User: The target is a VRR-NUC domain-containing protein.

Target sequence: MAKSKVPTASESVEQIYLFRWAALSSGAMPELELMYHIPNGGKRNITTAKRLKAEGVKAGVPDICLPVPRGVYHGLYIELKAGRNITTEKQDEWLEALDSNGYFTAVCYGWEKASKVITNYLKNGGSANV

Starting binder: HKTKEELREELKKALEKAVELSIKQFPDVPPYDIRQEGKPAMLLIDYILEQDTSSKDLNELLEKVKKVKNLEEFMKILKRFGKEGYEKRLRRAQ

A model of the two together, with the target as the first chain:
Amino acid sequence: MAKSKVPTASESVEQIYLFRWAALSSGAMPELELMYHIPNGGKRNITTAKRLKAEGVKAGVPDICLPVPRGVYHGLYIELKAGRNITTEKQDEWLEALDSNGYFTAVCYGWEKASKVITNYLKNGGSANV
Amino acid sequence: HKTKEELREELKKALEKAVELSIKQFPDVPPYDIRQEGKPAMLLIDYILEQDTSSKDLNELLEKVKKVKNLEEFMKILKRFGKEGYEKRLRRAQ
Repeated sequence: MAKSKVPTASESVEQIYLFRWAALSSGAMPELELMYHIPNGGKRNITTAKRLKAEGVKAGVPDICLPVPRGVYHGLYIELKAGRNITTEKQDEWLEALDSNGYFTAVCYGWEKASKVITNYLKNGGSANV
Repeated sequence: HKTKEELREELKKALEKAVELSIKQFPDVPPYDIRQEGKPAMLLIDYILEQDTSSKDLNELLEKVKKVKNLEEFMKILKRFGKEGYEKRLRRAQ
């Protein structure tokens, strides 16, 4: 695990770079056109937060979904982390539930590791290579 | 004749040159940000090299990317090359 101080860069920055990689690579891997970000809700004001929750936004849902089946898996979910941030209890519960329902799940620290996990999933989906 | 590893190294050097050209061309942009924008290209290059891409096609890619004026041109050429590679693999599978 990284030993540097946590930078000010957010998980949002990691998501931006991941999707830039996906856009660049989508010609070579057309499945990436189906990858999308699952928003986990706004945190700026209480009225907006209540509306989003009423619309079905749920805490802890992984950030990234690739709804492309491979091998025994129905699709892939990734929780994307920046720096030394650990998963919350709700995030762990979601990852376990998704795994139990036949989805490939991973926690990735940084967009580069996430891109490698996604590429390997598309190539070797039925294999648990790390 | 060049090995896959030699081609990878030449493509990496061409990418690094394109990054440096962009740093000089856009002095108001922090060099760190430009280097970060270049990292997706190296990942796509590695993916392309893992496919059955011909040495002819790889050398054509290399010659094109050596002539770019900046990172944006490098990325456009690489994206097109990746798409053409997929299309060729799709035709061969039929």

All structures and outcomes here are computed, not measured, with each effect judged by comparing predicted interfaces.

The first candidate is E37->S + K39->I + L44->M + Y86->K. Binder E37 forms a salt bridge with target R20, while K39 rests on target W111, L44 on L24 and S25, and Y86 on A28 and P30. Predicted gain, loss, or wash?

Model: A large loss. The binder no longer has a reliable placement. Removing the salt bridge may contribute, but the swaps cannot be judged separately. The starting design remains the current lead.

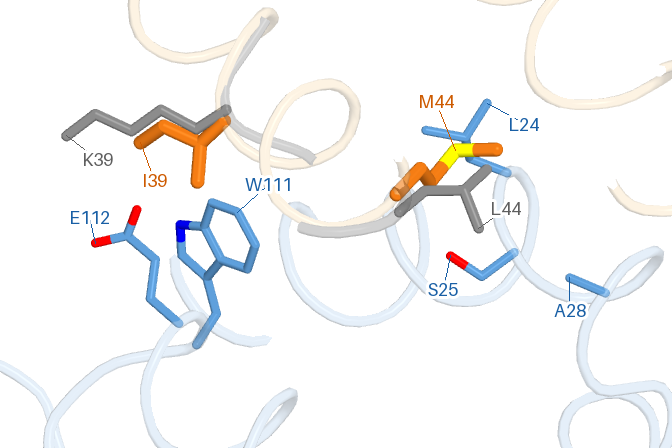
K39->I + L44->M overlaid on the earlier pose, with old side chains gray, new ones orange, and target L24, S25, W111 and E112 blue. In every panel, a dashed line is a polar contact in that particular model; a bond that most other predictions lack is treated as absent in the text.

User: Binder Q36 lies against target Y17, K39 against W111 and K83 against G27, while A41 grazes target L24. Is Q36->L + K39->D + A41->V + K83->L predicted to harm or help the complex?

Model: Harm it, severely. No dependable binding arrangement emerges. Aspartate at 39 might be repelled by nearby target E112, though that swap is not isolated.

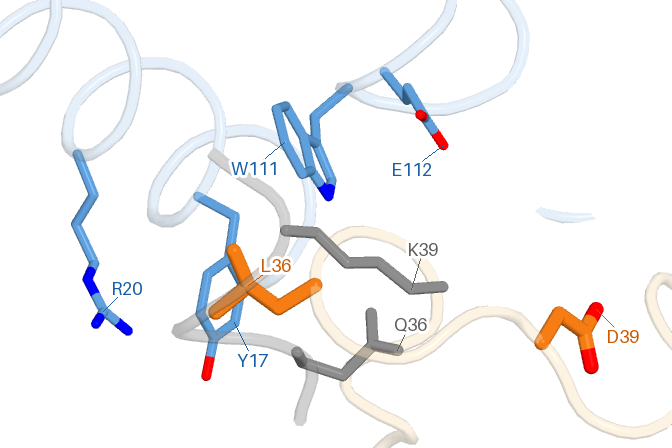
Q36->L + K39->D beside target Y17, R20, W111 and E112.

User: Binder M75, in helix 4, sits against target L24. What is the predicted binding consequence of M75->L?

Model: Improvement. L75 meets the same target leucine, so the contacts alone do not explain it. Leucine is less flexible than methionine and may settle into this hydrophobic contact at less cost. The current lead now carries M75->L.

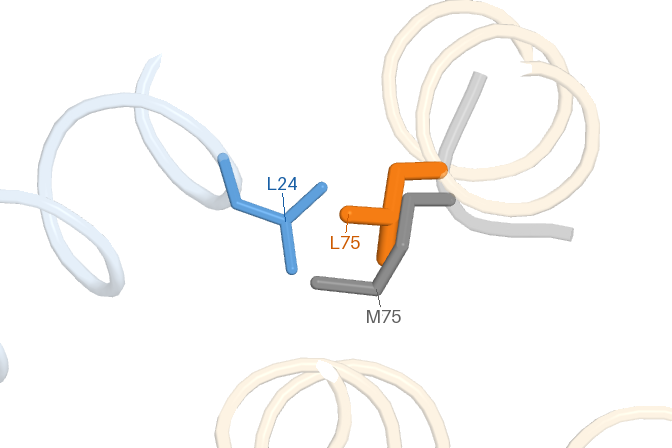
M75->L beside target L24.

User: Next is E37->Y + A41->I + L78->W + K79->I. Binder E37 pairs with target R20, and A41 and L78 brush target L24. Binder K79 leans on that leucine and hydrogen-bonds to the backbone of target A23. Expected gain, loss, or wash?

Model: A heavy loss, with no trustworthy pose. Larger side chains may crowd target L24, and the new residues at 37 and 79 cannot reproduce the salt bridge or lysine's hydrogen bond.

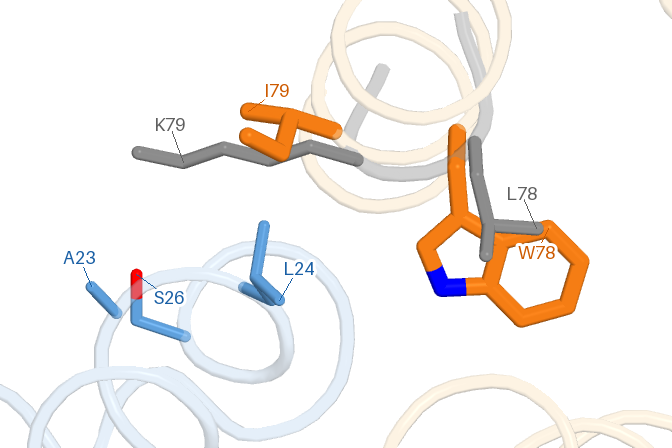
K79->I + L78->W near target A23, L24 and S26.

User: Binder L43 contacts target W21, W111 and E112, and L44 contacts target L24 and S25. Binder A41 only skims target L24, as G82 does target G27 and A28. Is A41->R + L43->R + L44->F + G82->L modelled as harmful or helpful?

Model: Very harmful. The binder's position becomes uncertain. Every swap adds bulk, and one puts a charge where leucine meets the target's tryptophans, so crowding and charge burial are both plausible causes.

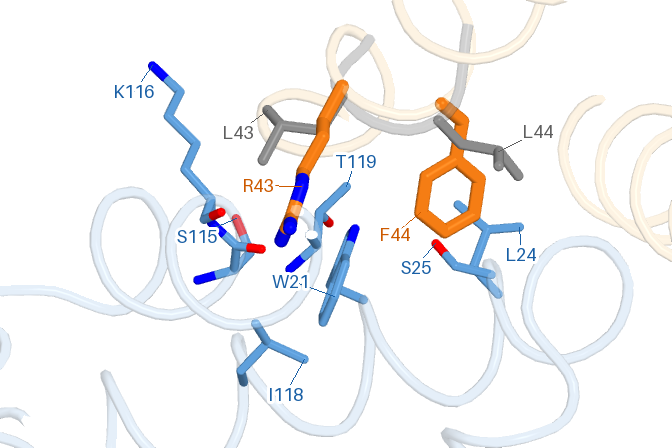
L43->R + L44->F overlaid on the earlier pose, near target W21, L24, S25 and K116.

User: Consider Q36->I + E37->V + K83->R + Y86->V. Binder Q36 touches target Y17, E37 pairs with target R20, K83 meets target G27, and Y86 covers target A28 and P30. How would you sum up the predicted effect on binding?

Model: Steep decline. Binder I36, R83 and V86 keep their predecessors' partners, but V37 hardly reaches target Y17 and R20. The salt bridge is gone, as is the hydrogen bond from binder R89 to the backbone of target A28. Those polar losses may contribute.

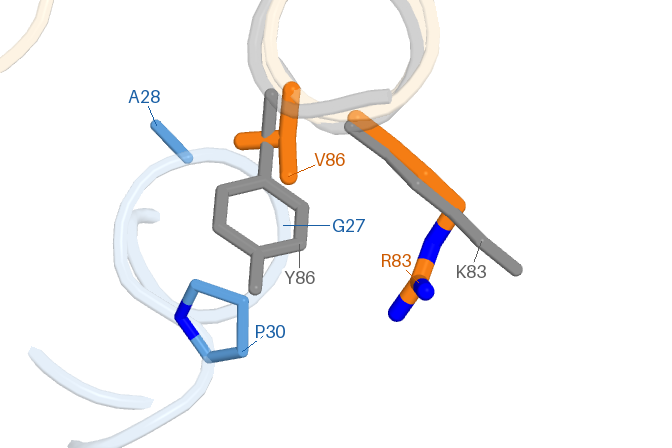
Y86->V + K83->R beside target G27, A28 and P30.

User: Binder A41 grazes target L24, and L43 lies against target W21, W111 and E112. Binder E50 forms a salt bridge with target K123, and R89 bonds to the backbone of target A28. Quick check on A41->Q + L43->I + E50->R + R89->G: predicted gain, loss, or wash?

Model: A large loss, leaving no credible placement. Arginine at 50 would face a like charge, and glycine at 89 has no side chain to donate a hydrogen bond. Either could matter, as could the other swaps.

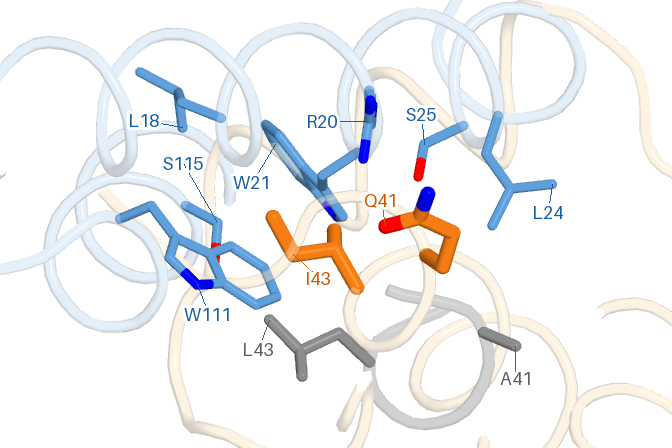
L43->I + A41->Q overlaid on the earlier pose, near target R20, W21, L24 and W111.

User: What about E50->Y alone, replacing the helix 2 glutamate that pairs with target K123? Harmful or helpful in the prediction?

Model: Strongly harmful. Y50 finds no stable partner and the binder shifts. Binder E37 also loses its salt bridge to target R20, and R89 its hydrogen bond to target A28. This suggests that the charge pair at 50 helps hold the whole interface in register.

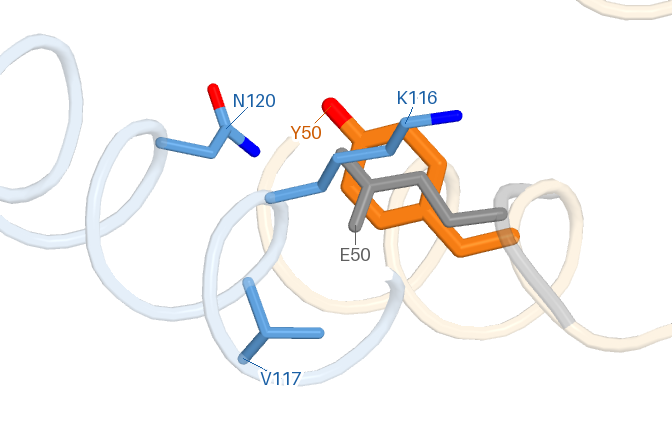
E50->Y with the old binder overlaid on the new pose, near target K116, V117 and N120.

User: Binder G82, in helix 4, makes only glancing contact with target G27 and A28. Briefly, what is the computed consequence of G82->V for binding?

Model: Sharp decline. The binder cannot be placed with confidence. Glycine probably lets this helix approach the target closely, leaving too little room for a branched valine.

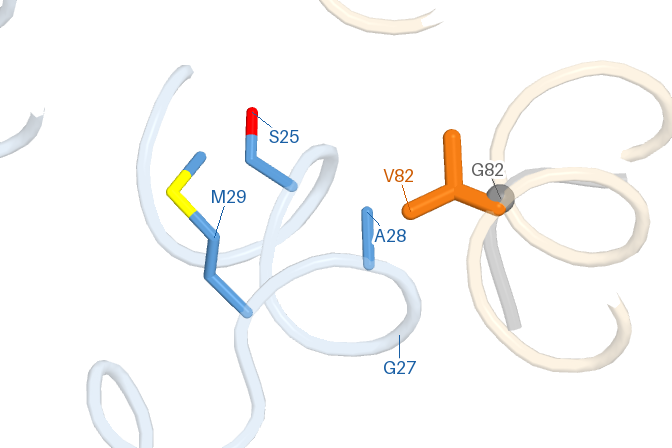
G82->V overlaid on the earlier pose, near target S25, G27, A28 and M29.

User: Now take E37->R + K39->L + P40->G + E50->Y. Binder E37 and E50 pair with target R20 and K123, respectively. Binder K39 and P40 rest on target W111, with P40 also meeting target W21. Predicted gain, loss, or wash?

Model: A major loss, without a reliable pose. E50->Y is already damaging alone. Arginine facing target R20 and a helix-loosening glycine could add to the trouble.

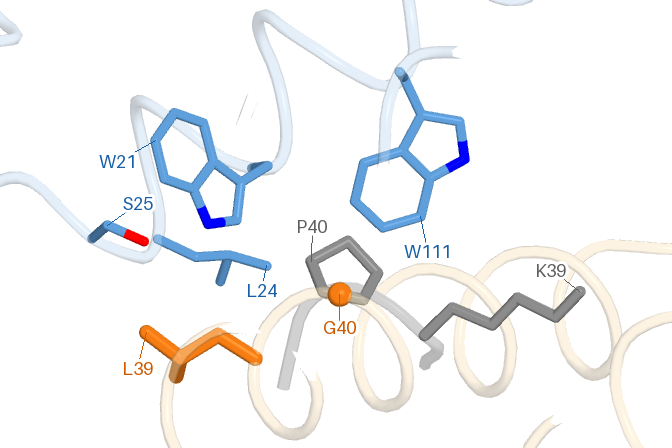
P40->G + K39->L near target W21, L24, S25 and W111.

User: Binder P40 sits against target W21 and W111, and Y86 against target A28 and P30. Binder Y32 and E60 have no consistent target contact. Is Y32->E + P40->A + E60->K + Y86->R expected to harm or help?

Model: Help. A40 and R86 keep the same partners, E32 just reaches target Y17, and K60, in helix 3, stays off the interface. Binder Q36 gains a hydrogen bond to target W111, while R89 loses its bond to target A28, so that bond appears dispensable. Alanine may give a more regular helix than proline while staying small, but no single swap can take the credit. All four join M75->L in the current lead.

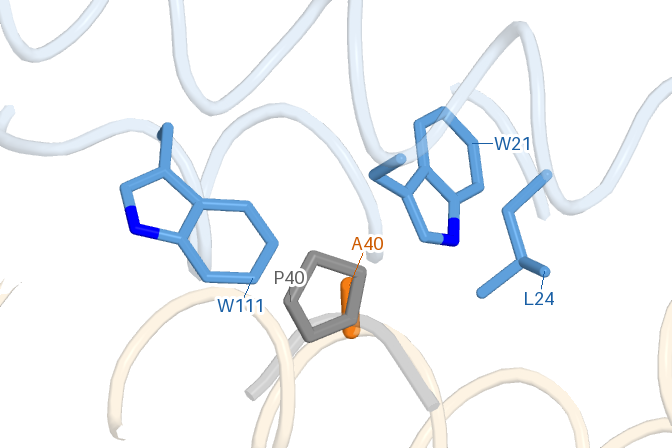
P40->A beside target W21, L24 and W111.

User: In this lead, binder L43 touches target W21, W111 and K116, and Y47 spans target A28, M29, T119 and K123. Binder K79 engages target L24 and the A23 backbone, while R86 covers target A28 and P30. What is the short verdict on predicted binding for L43->W + Y47->L + K79->F + R86->E?

Model: Severe decline. No convincing arrangement remains. Tryptophan may overfill the space at 43, and leucine may lack tyrosine's reach at 47, though the helix 4 swaps could equally be responsible.

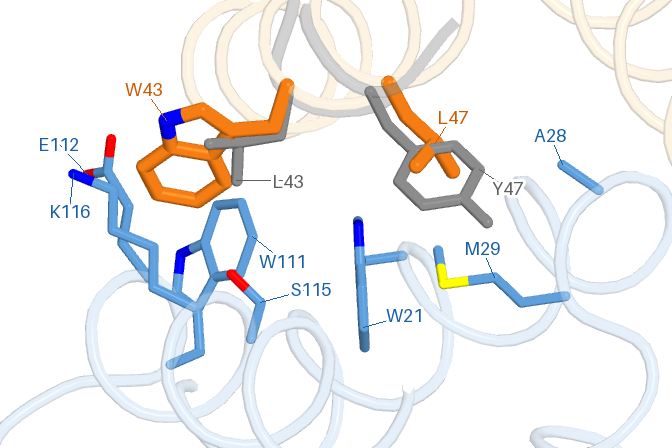
Y47->L + L43->W overlaid on the earlier pose, near target W21, A28, M29, W111 and K116.

User: Binder A41, in helix 2, only brushes target L24. Is A41->Y a computed gain, loss, or wash?

Model: A large loss. Y41 makes fuller contact with target L24, but binder E37 comes away from target R20, and R86 from target A28. The ring seems to act as a wedge, gaining a local contact at the expense of the wider fit.

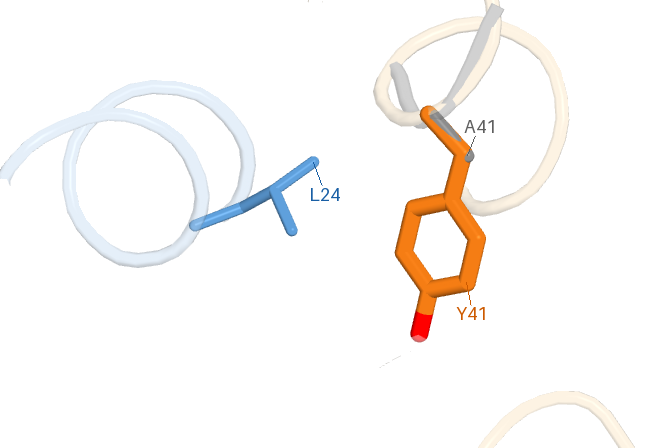
A41->Y beside target L24.

User: Binder K83, in helix 4, rests against target G27. Is K83->A predicted to be harmful or helpful?

Model: Neither; roughly neutral. A83 still meets target G27, and binder K39 gains a salt bridge with target E112. The long lysine at 83 seems unnecessary for its contact. The current lead is unchanged and keeps K83.

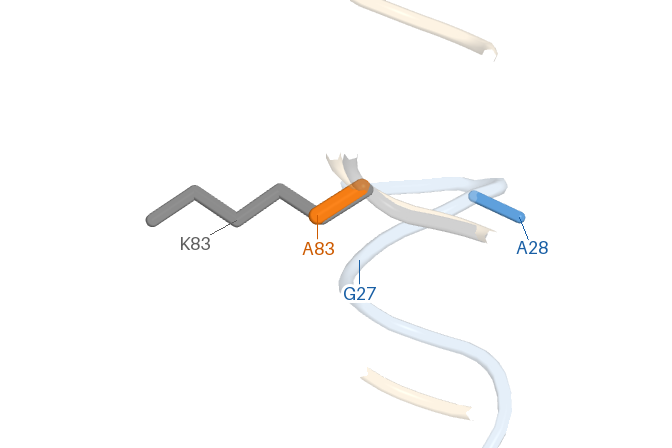
K83->A beside target G27 and A28.

User: Binder E32 skims target Y17, E37 now simply lies against target R20, A40 meets target W21 and W111, and Y47 spans target A28, M29, T119 and K123. Describe the expected binding consequence of E32->M + E37->D + A40->F + Y47->K.

Model: Steep decline, with the binder's placement unresolved. Phenylalanine may be too large beside the target's tryptophans, and lysine lacks tyrosine's broad ring, but their separate effects are unknown.

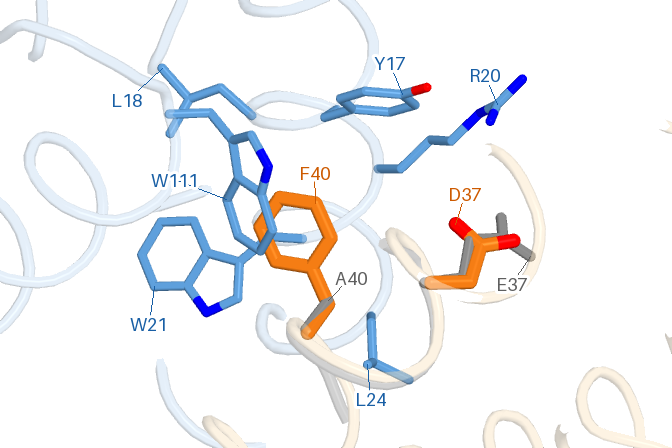
A40->F + E37->D overlaid on the earlier pose, near target Y17, R20, W21 and W111.

User: Binder L44, in helix 2, nestles against target L24 and S25. Quick check on L44->I: predicted gain, loss, or wash?

Model: Loss. I44 keeps those partners, but binder K79 loses contact with target L24, and R86 with target A28. Isoleucine branches closer to the backbone, which may alter the fit enough to loosen helix 4's contacts. The current lead keeps L44.

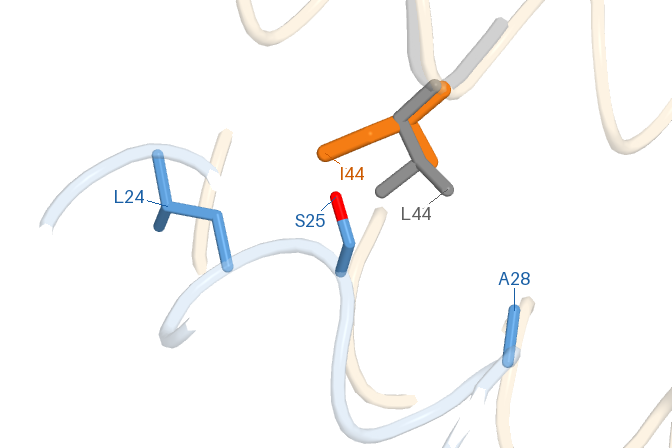
L44->I beside target L24, S25 and A28.

User: Which design comes out best overall?

Model: The one carrying Y32->E + P40->A + E60->K + M75->L + Y86->R. It is predicted to bind far better than the start, with a confidently modelled interface.

Final binder: HKTKEELREELKKALEKAVELSIKQFPDVPPEDIRQEGKAAMLLIDYILEQDTSSKDLNKLLEKVKKVKNLEEFLKILKRFGKEGREKRLRRAQ

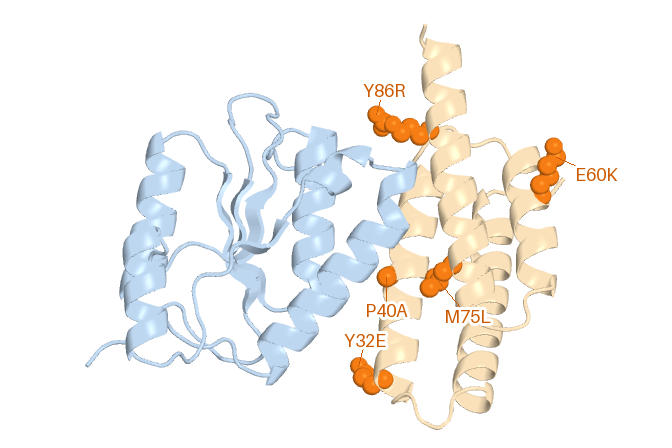
The final complex, with the target pale blue, the binder pale orange, and side chains that differ from the start as orange spheres.

User: What does this target want from a binder?

Model: The predictions favor a closely fitted hydrophobic face on binder helix 2: small A40 and aliphatic L43 against target W21 and W111, leucine at 44 against target L24 and S25, and aromatic Y47 across target A28, M29, T119 and K123. Polar residues flank that face. At one end, binder D33 forms a salt bridge with target R20, which E37 also touches, while Q36 hydrogen-bonds to target W111 and K39 rests against it. At the other, acidic E50 pairs with target K123.

On helix 4, they favor leucine at 75 against target L24 and glycine at 82 beside target G27 and A28. The best design also has K79 reaching the backbone of target A23 and R86 covering target A28 and P30, while 83 accepts lysine or alanine.

Single swaps support the preferences at binder positions 41, 44, 50, 75 and 82; the others rest on grouped swaps or modelled contacts and are less certain. Above all, the predictions argue against adding bulk at 41 or 82, moving to isoleucine at 44, and giving up the salt bridge at 50.